Substitutions in a minibinder against the hydrogenase chaperone HybE

The target was HybE, a [NiFe]-hydrogenase assembly chaperone from Aquaspirillaceae.

Target sequence: MNPSATLCAVFQRIQTERMADVPLLNPAIQVEAVGFRLWQDSWLGVLITPWCMNLLALAETVPFAPLALDGSHSIALPDGPVNFAGAFEPALGHYRQASLFSPMWQFASQAAARATAEEVMNLLFPATPAPDLSRRRLFGLRA

Starting binder sequence: QTLMEALAKKAKEEMKYLKEQVLKSLSPEQAEEFKKLFDSFEKAFEKMIEKILKKSEEDEEDEIPNLSFFMMIINIFKNAFAQMAQMFRQQ

Co-folded model of the target and the binder:
Amino acid sequence: MNPSATLCAVFQRIQTERMADVPLLNPAIQVEAVGFRLWQDSWLGVLITPWCMNLLALAETVPFAPLALDGSHSIALPDGPVNFAGAFEPALGHYRQASLFSPMWQFASQAAARATAEEVMNLLFPATPAPDLSRRRLFGLRA
Amino acid sequence: QTLMEALAKKAKEEMKYLKEQVLKSLSPEQAEEFKKLFDSFEKAFEKMIEKILKKSEEDEEDEIPNLSFFMMIINIFKNAFAQMAQMFRQQ
Repeated sequence: MNPSATLCAVFQRIQTERMADVPLLNPAIQVEAVGFRLWQDSWLGVLITPWCMNLLALAETVPFAPLALDGSHSIALPDGPVNFAGAFEPALGHYRQASLFSPMWQFASQAAARATAEEVMNLLFPATPAPDLSRRRLFGLRA
Repeated sequence: QTLMEALAKKAKEEMKYLKEQVLKSLSPEQAEEFKKLFDSFEKAFEKMIEKILKKSEEDEEDEIPNLSFFMMIINIFKNAFAQMAQMFRQQ
């Protein structure tokens, strides 16, 4: 199941319960999950928070094994391999993350952060050629 | 616990070294502004680390969640200090 809603709930709780006194938060930015899609057995997408923007990978069926503190997990995405660090949250289990931006001071608005996250996902998952629906309809009508 | 304390000590030393290097390159006015900002973030970092270490002592069974959050805090502050240093050096 797409983890976006769970991710937002978990990280919104972290923000309110554990990050309240942290001065590096960008107040223009809210927690938002962007572009999560299933790739093989992993959900890949960008998590926006007031303190960082990370590419995340969460397992769909086979849980990720724990990584050592300095460990790395290479995941082959359509545009090439990306190296991830390990992370853990009780509500998520072991997941993978790669830093994109930290801190978030360069983003003046949620829309700017979201646009950057969308561009990252487009670069990592370049569009495949769309099916030629016109040719399929023509062939079907001729049959 | 001892690993987290060693990592926190290393991070504090790296931040102190960065502070000293940046101060050497600044005018007296810029240095005062930089120290004020850096010290406020350093205080916040130390408070966060203290909270995490205290919770870890009280709750040994949560070692993995505490370490993961600890590393997040270490990394976001290290990145913030690096960005701050870059901003002042470009002036």

All structures and effects on binding described here were predicted by computation, and none was measured in a laboratory.

With M72V, the predicted hold of the binder on the target loosened greatly. In the starting design, which served as the first reference, M72 in the binder's third helix lay against target M19. The mutant could not be placed on the target with confidence, so its contacts could not be read. Valine is shorter than methionine and less suited to a helix, and either property may have mattered. M72 was retained.

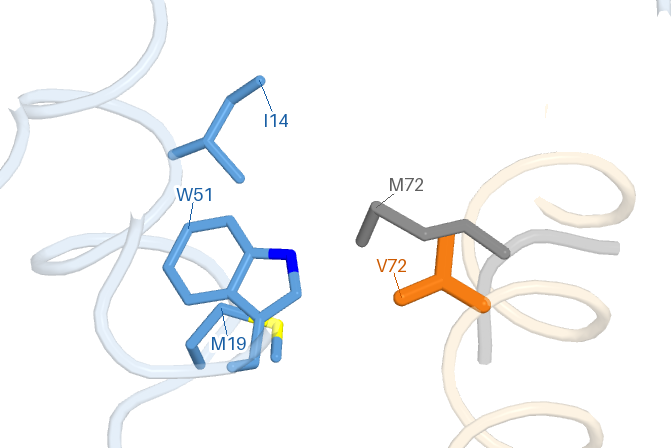
M72V is shown with target I14, M19 and W51, with the old side chain in gray, the new one in orange and the target's residues in blue. Each close-up shows one of several predicted models, with close polar atoms joined by dashes; a bond that most other predictions lack is treated as absent in the text.

The mutant carrying F41W roughly matched the reference in predicted binding. F41, in the binder's second helix, rested on target P23, L24 and W105, and tryptophan met the same three residues, while binder M87 lost touch with target W105. This nonpolar patch apparently had room for a larger ring but offered it no new partner. The substitution was not kept.

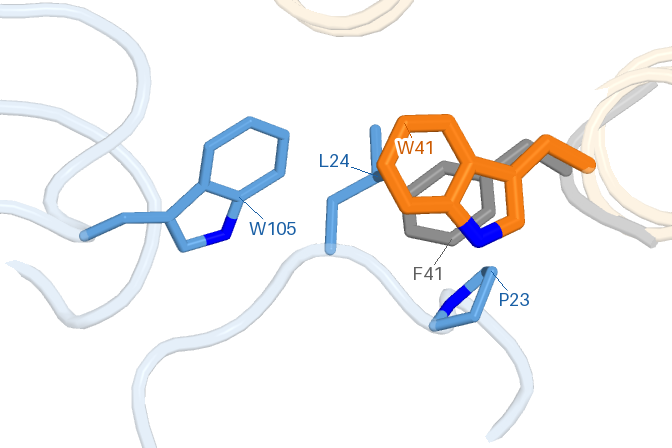
F41W is shown with target P23, L24 and W105.

The binder was next changed by M48W+M84A, and the computed outcome was a steep decline in binding. M48, in the second helix, had leaned on target V22, whereas tryptophan only grazed V22 and R18. Position 84, in the third helix, made marginal contact with target W105 as either methionine or alanine. Elsewhere, binder F41, I64 and P65 parted from target P23, F88 and P90, respectively. A bulky ring at 48 may have unsettled the whole fit, but the effect of M84A could not be separated, and both were dropped.

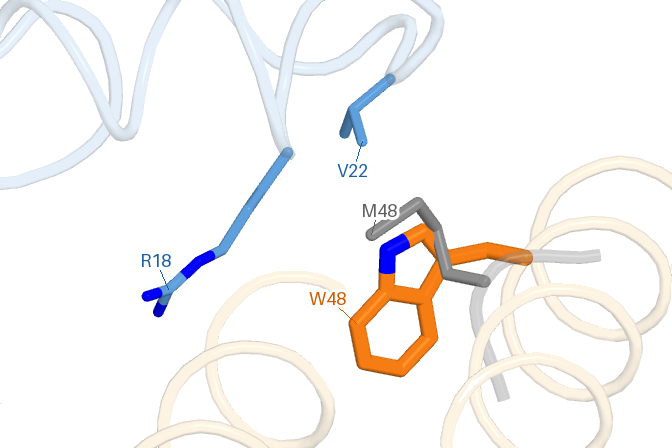
M48W is shown with target R18 and V22.

The M48K substitution seemed, in the prediction, to help. Lysine preserved the contact that methionine had made with target V22, lay along target D21, formed a salt bridge with it and donated a hydrogen bond to the backbone of target R18. Binder M87 came away from target W105. The gain probably arose because lysine served both parts of this site, offering a hydrocarbon stem to the valine and a charged tip to the polar groups beside it. This mutant became the reference.

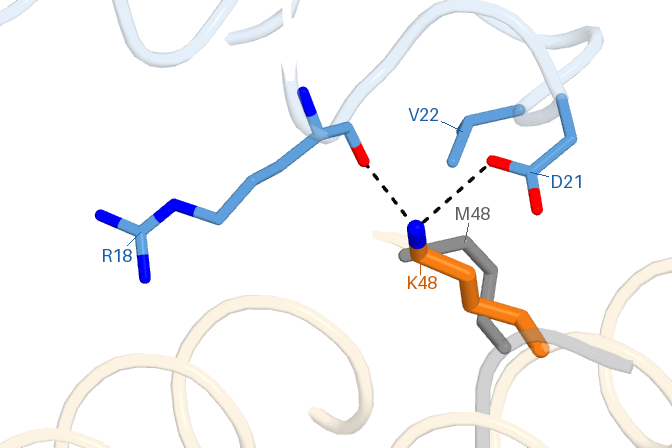
M48K is shown with target R18, D21 and V22.

Predicted affinity following P65E+Q83Y turned out higher. Both positions lay in the binder's third helix. Glutamate at 65 kept proline's contacts with target F88 and P90 and added a salt bridge to target R18, although it sat near the like charge of target E89. Binder K55 also came close to target R18, another pairing of like charges. Tyrosine at 83 met target P103 and W105, as glutamine had, but with an aromatic face that suits such rings. Either the salt bridge or the tyrosine could have supplied the gain. Both substitutions joined K48 in the new reference.

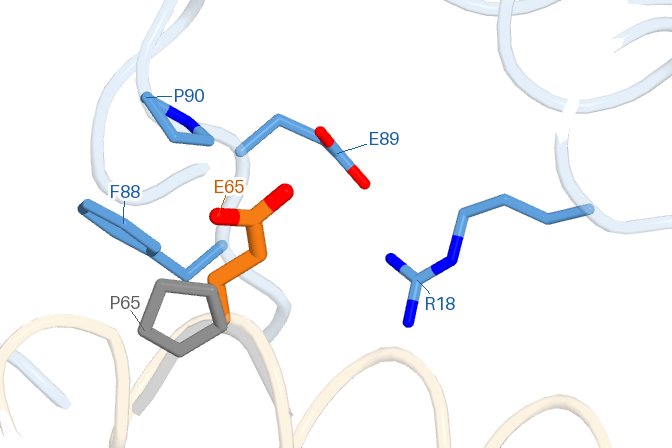
P65E is shown with target R18, F88, E89 and P90.

With N79Q, the modelled grip on the target was essentially unchanged. N79, in the binder's third helix, touched target S102 and formed a hydrogen bond with it. Glutamine, one carbon longer, stayed in contact but lost the bond, which suggested that this bond contributed little. The reference stood.

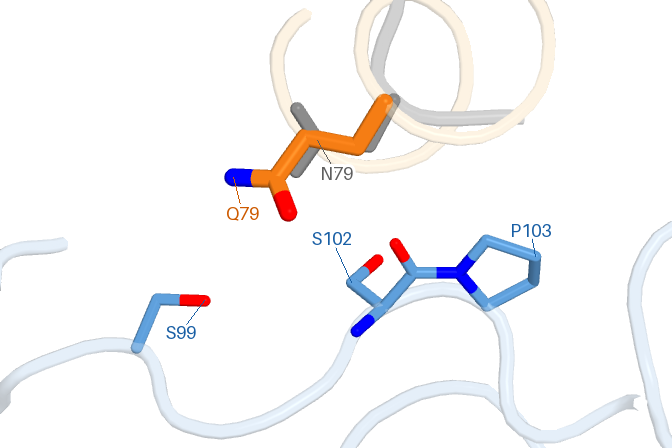
N79Q is shown with target S99, S102 and P103.

A binder bearing E46K+F70L was predicted to perform about as well as the reference. Neither position 46 in the second helix nor 70 in the third engaged the target consistently, before or after substitution, which may explain the tolerance. At target L69, binder L7 gained a contact and binder M71 lost one. The salt bridge from binder E65 to target R18 also disappeared without evident cost, a caution against crediting it alone for the earlier gain. Neither substitution was adopted.

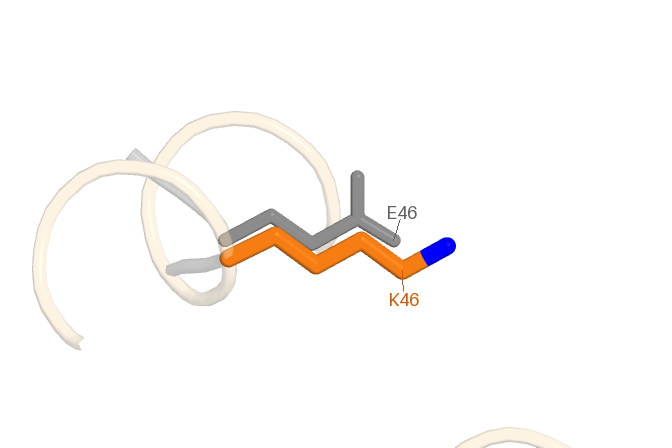
E46K is shown, with no target residue near enough to be drawn.

The next substitution was M87K, and the expected result for binding was no real change. M87, near the end of the binder's third helix, had touched target W105 in the starting design but had no lasting contact in the reference. Lysine made none either, so its charge presumably had nothing on the target to attract or repel. It was not carried forward.

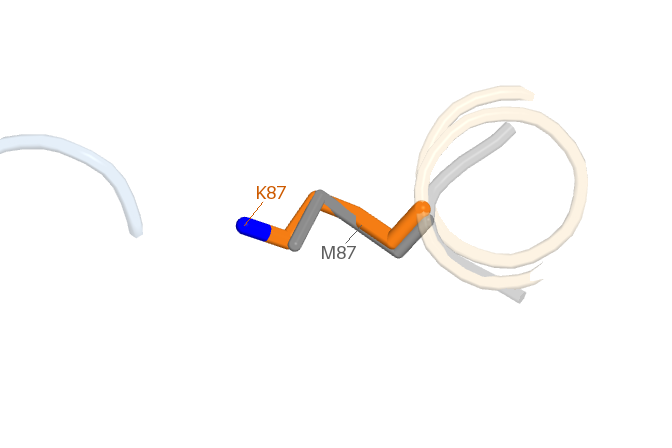
M87K is shown, with no target residue within drawing range.

The M71D substitution appeared to do little to computed binding. Aspartate, like methionine, lay against target L69 from the binder's third helix, although a carboxylate is a poor partner for leucine. Binder F41 and M72 lost their contacts with target P23 and M19, while binder K55 drew away from the like charge of target R18. These shifts did not clearly explain the neutral result, though position 71 seemed undemanding. The reference was retained.

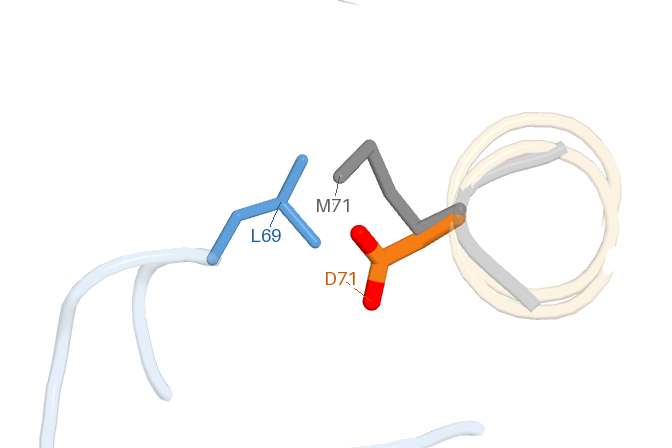
M71D is shown with target L69.

Affinity after N66M was predicted to stay about the same. N66, early in the binder's third helix, only brushed target R18, and methionine found no regular partner. Binder K55 again moved away from that arginine. Added hydrophobic surface probably gained nothing because the target did not cover it, and the mutant was set aside.

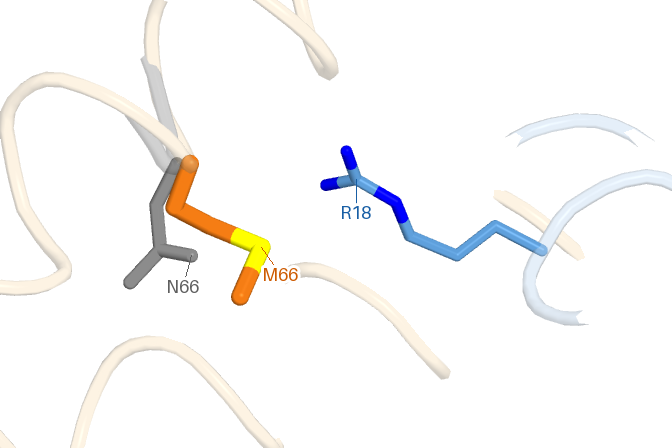
N66M is shown with target R18.

With E32K+N79D, the binder's predicted hold neither tightened nor loosened appreciably. Position 32, in the second helix, had no stable contact with the target in either charge state. Aspartate at 79 kept both the contact and the hydrogen bond with target S102, as a carboxylate can readily accept a bond from serine. Position 79 thus appeared to tolerate all three polar residues examined. Neither substitution was kept.

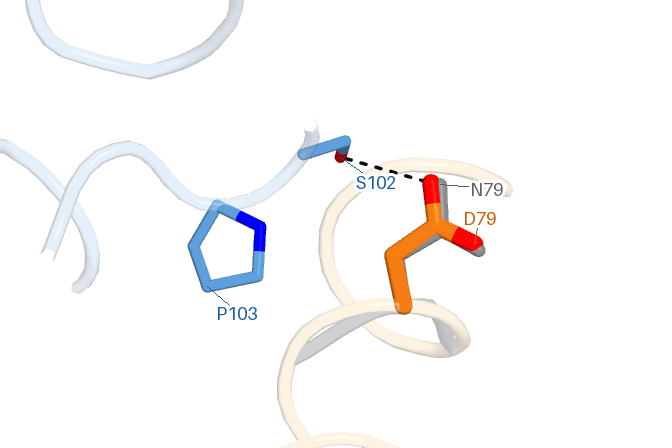
N79D is shown with target S102 and P103.

The mutant carrying A6K+S68N was on a par with the reference in modelled binding. Position 6, in the binder's first helix, remained without a steady partner on the target. In the third helix, asparagine at 68 reproduced serine's contact with target F88 and its hydrogen bond to that residue's backbone, so either small polar side chain seemed adequate. Binder E65 lost its salt bridge to target R18, and binder M71 its contact with target L69, again without apparent penalty. The reference did not change.

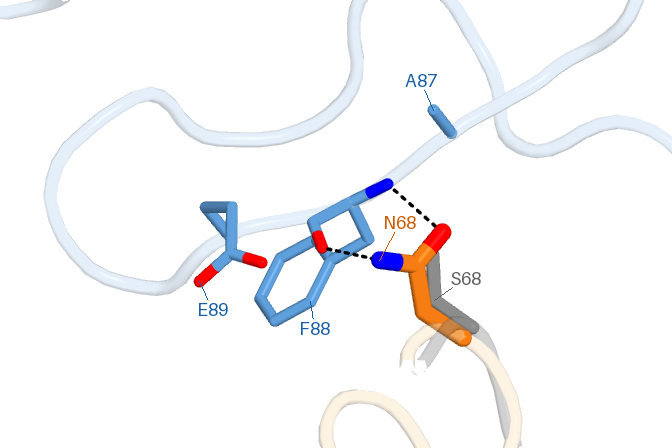
S68N is shown with target A87, F88 and E89.

The binder was then altered by L7T+F77A, and predicted binding declined. Position 7, in the first helix, only skimmed target L69 with either side chain. F77, in the third helix, had covered target V22, P23 and L24, and alanine held none of them. Binder F45 picked up contacts with target V22 and L24, but binder M72 and A80 lost theirs with target M19 and W105. Removal of the ring was the likelier cause, although L7T might have disturbed the binder's own fold. Both were discarded.

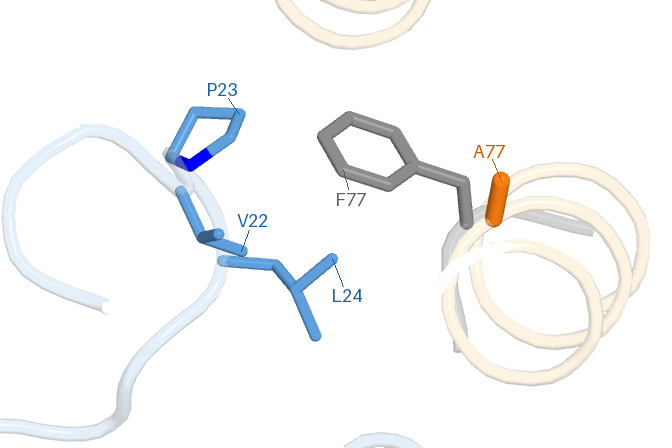
F77A is shown with target V22, P23 and L24.

The F69R+M72V combination seemed to hurt predicted binding severely. Binder F69, in the third helix, had rested against target R18 and M19. Arginine kept only the R18 contact and brought two positive charges together. Valine at 72 made no firm contact where methionine had reached target M19 and W51, consistent with its being too short. Binder I76 gained a contact with target M19, but binder F41 and I64 separated from target P23 and F88. Since M72V alone had been very damaging in the starting design, the cost of F69R remained uncertain. Neither was carried forward.

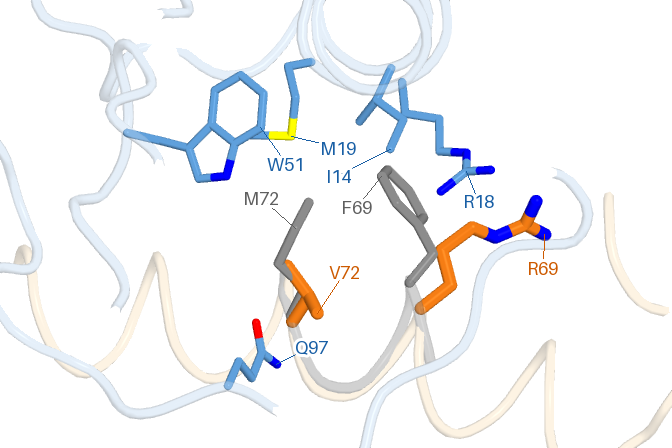
F69R+M72V is shown with target I14, R18, M19, W51 and Q97.

Computed affinity following K48R+E65F came out lower. Arginine at 48 preserved lysine's hydrogen bond to the backbone of target R18, its salt bridge to D21 and its contact with V22, but no longer lay snugly along D21. Phenylalanine at 65 touched target R18, F88 and P90 and could form no salt bridge. Binder M72 also withdrew from target M19 and W51. Because the E65 bridge had twice been lost without penalty, the displacement of M72 may have mattered more, though neither substitution could be singled out. The reference stood.

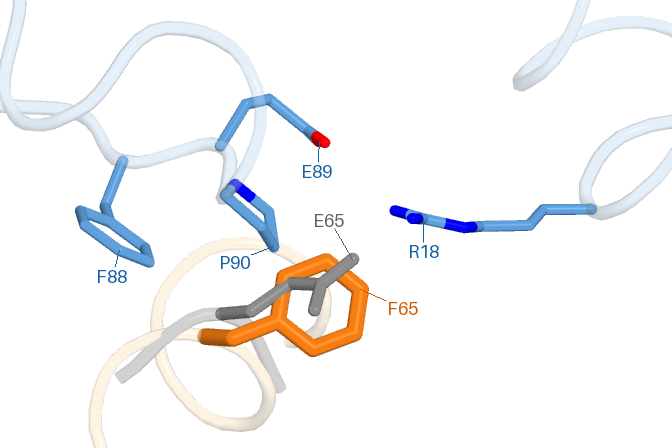
E65F is shown with target R18, F88, E89 and P90.

With K48Q+F69N, the expected hold on the target loosened. Glutamine at 48 still touched target V22 and formed hydrogen bonds to the side chain and backbone of target D21, but the salt bridge and the bond to the R18 backbone were gone. Asparagine at 69 kept target R18 and lost M19. Binder I76 moved onto that methionine, while binder F41 and A44 both left target P23. Loss of the charge, the ring or both could have accounted for the decline, and the pair was rejected.

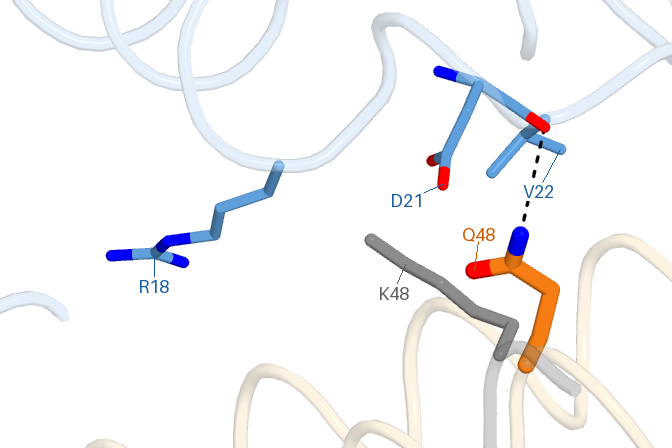
K48Q is shown with target R18, D21 and V22.

The best design overall was therefore M48K+P65E+Q83Y, which was predicted to bind better than the starting design, with a confidently modelled interface.

Final binder sequence: QTLMEALAKKAKEEMKYLKEQVLKSLSPEQAEEFKKLFDSFEKAFEKKIEKILKKSEEDEEDEIENLSFFMMIINIFKNAFAYMAQMFRQQ

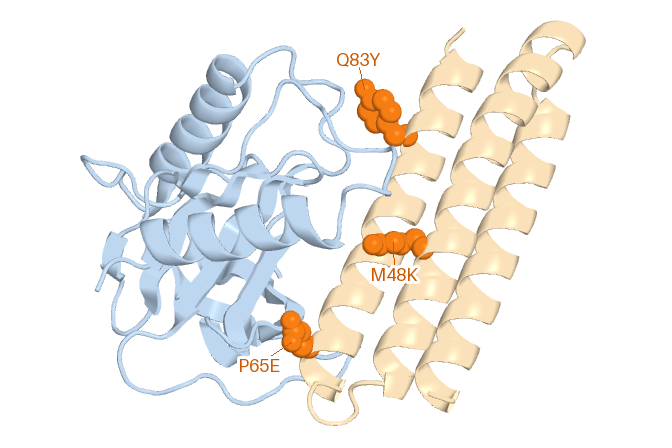
The final complex is shown with the target in pale blue, the binder in pale orange and the side chains that differ from the start as orange spheres.

Against this target, the predictions favored a nonpolar center flanked by well-placed charges. Binder F69, M72, I73 and I76 together covered target M19, L24 and W51, while binder F41 and F77 covered the loop from V22 to L24. Methionine at 72 had the most direct support, and the rings at 69 and 77 were supported only by double mutants. At the edge, the predictions favored lysine at 48, joining binder K51 at target D21. They also favored, as a pair, glutamate at 65 near target R18 and F88 and tyrosine at 83 against target P103 and W105. Polar residues sufficed at binder positions 68 and 79, and substitutions at 6, 32, 46, 66, 70, 71 and 87 made little predicted difference. The clearest thing to avoid was valine at 72. With less certainty, the predictions also disfavored small or polar replacements for the rings at 69 and 77, arginine at 69 facing target R18, and bulky aromatic residues at 48 or 65.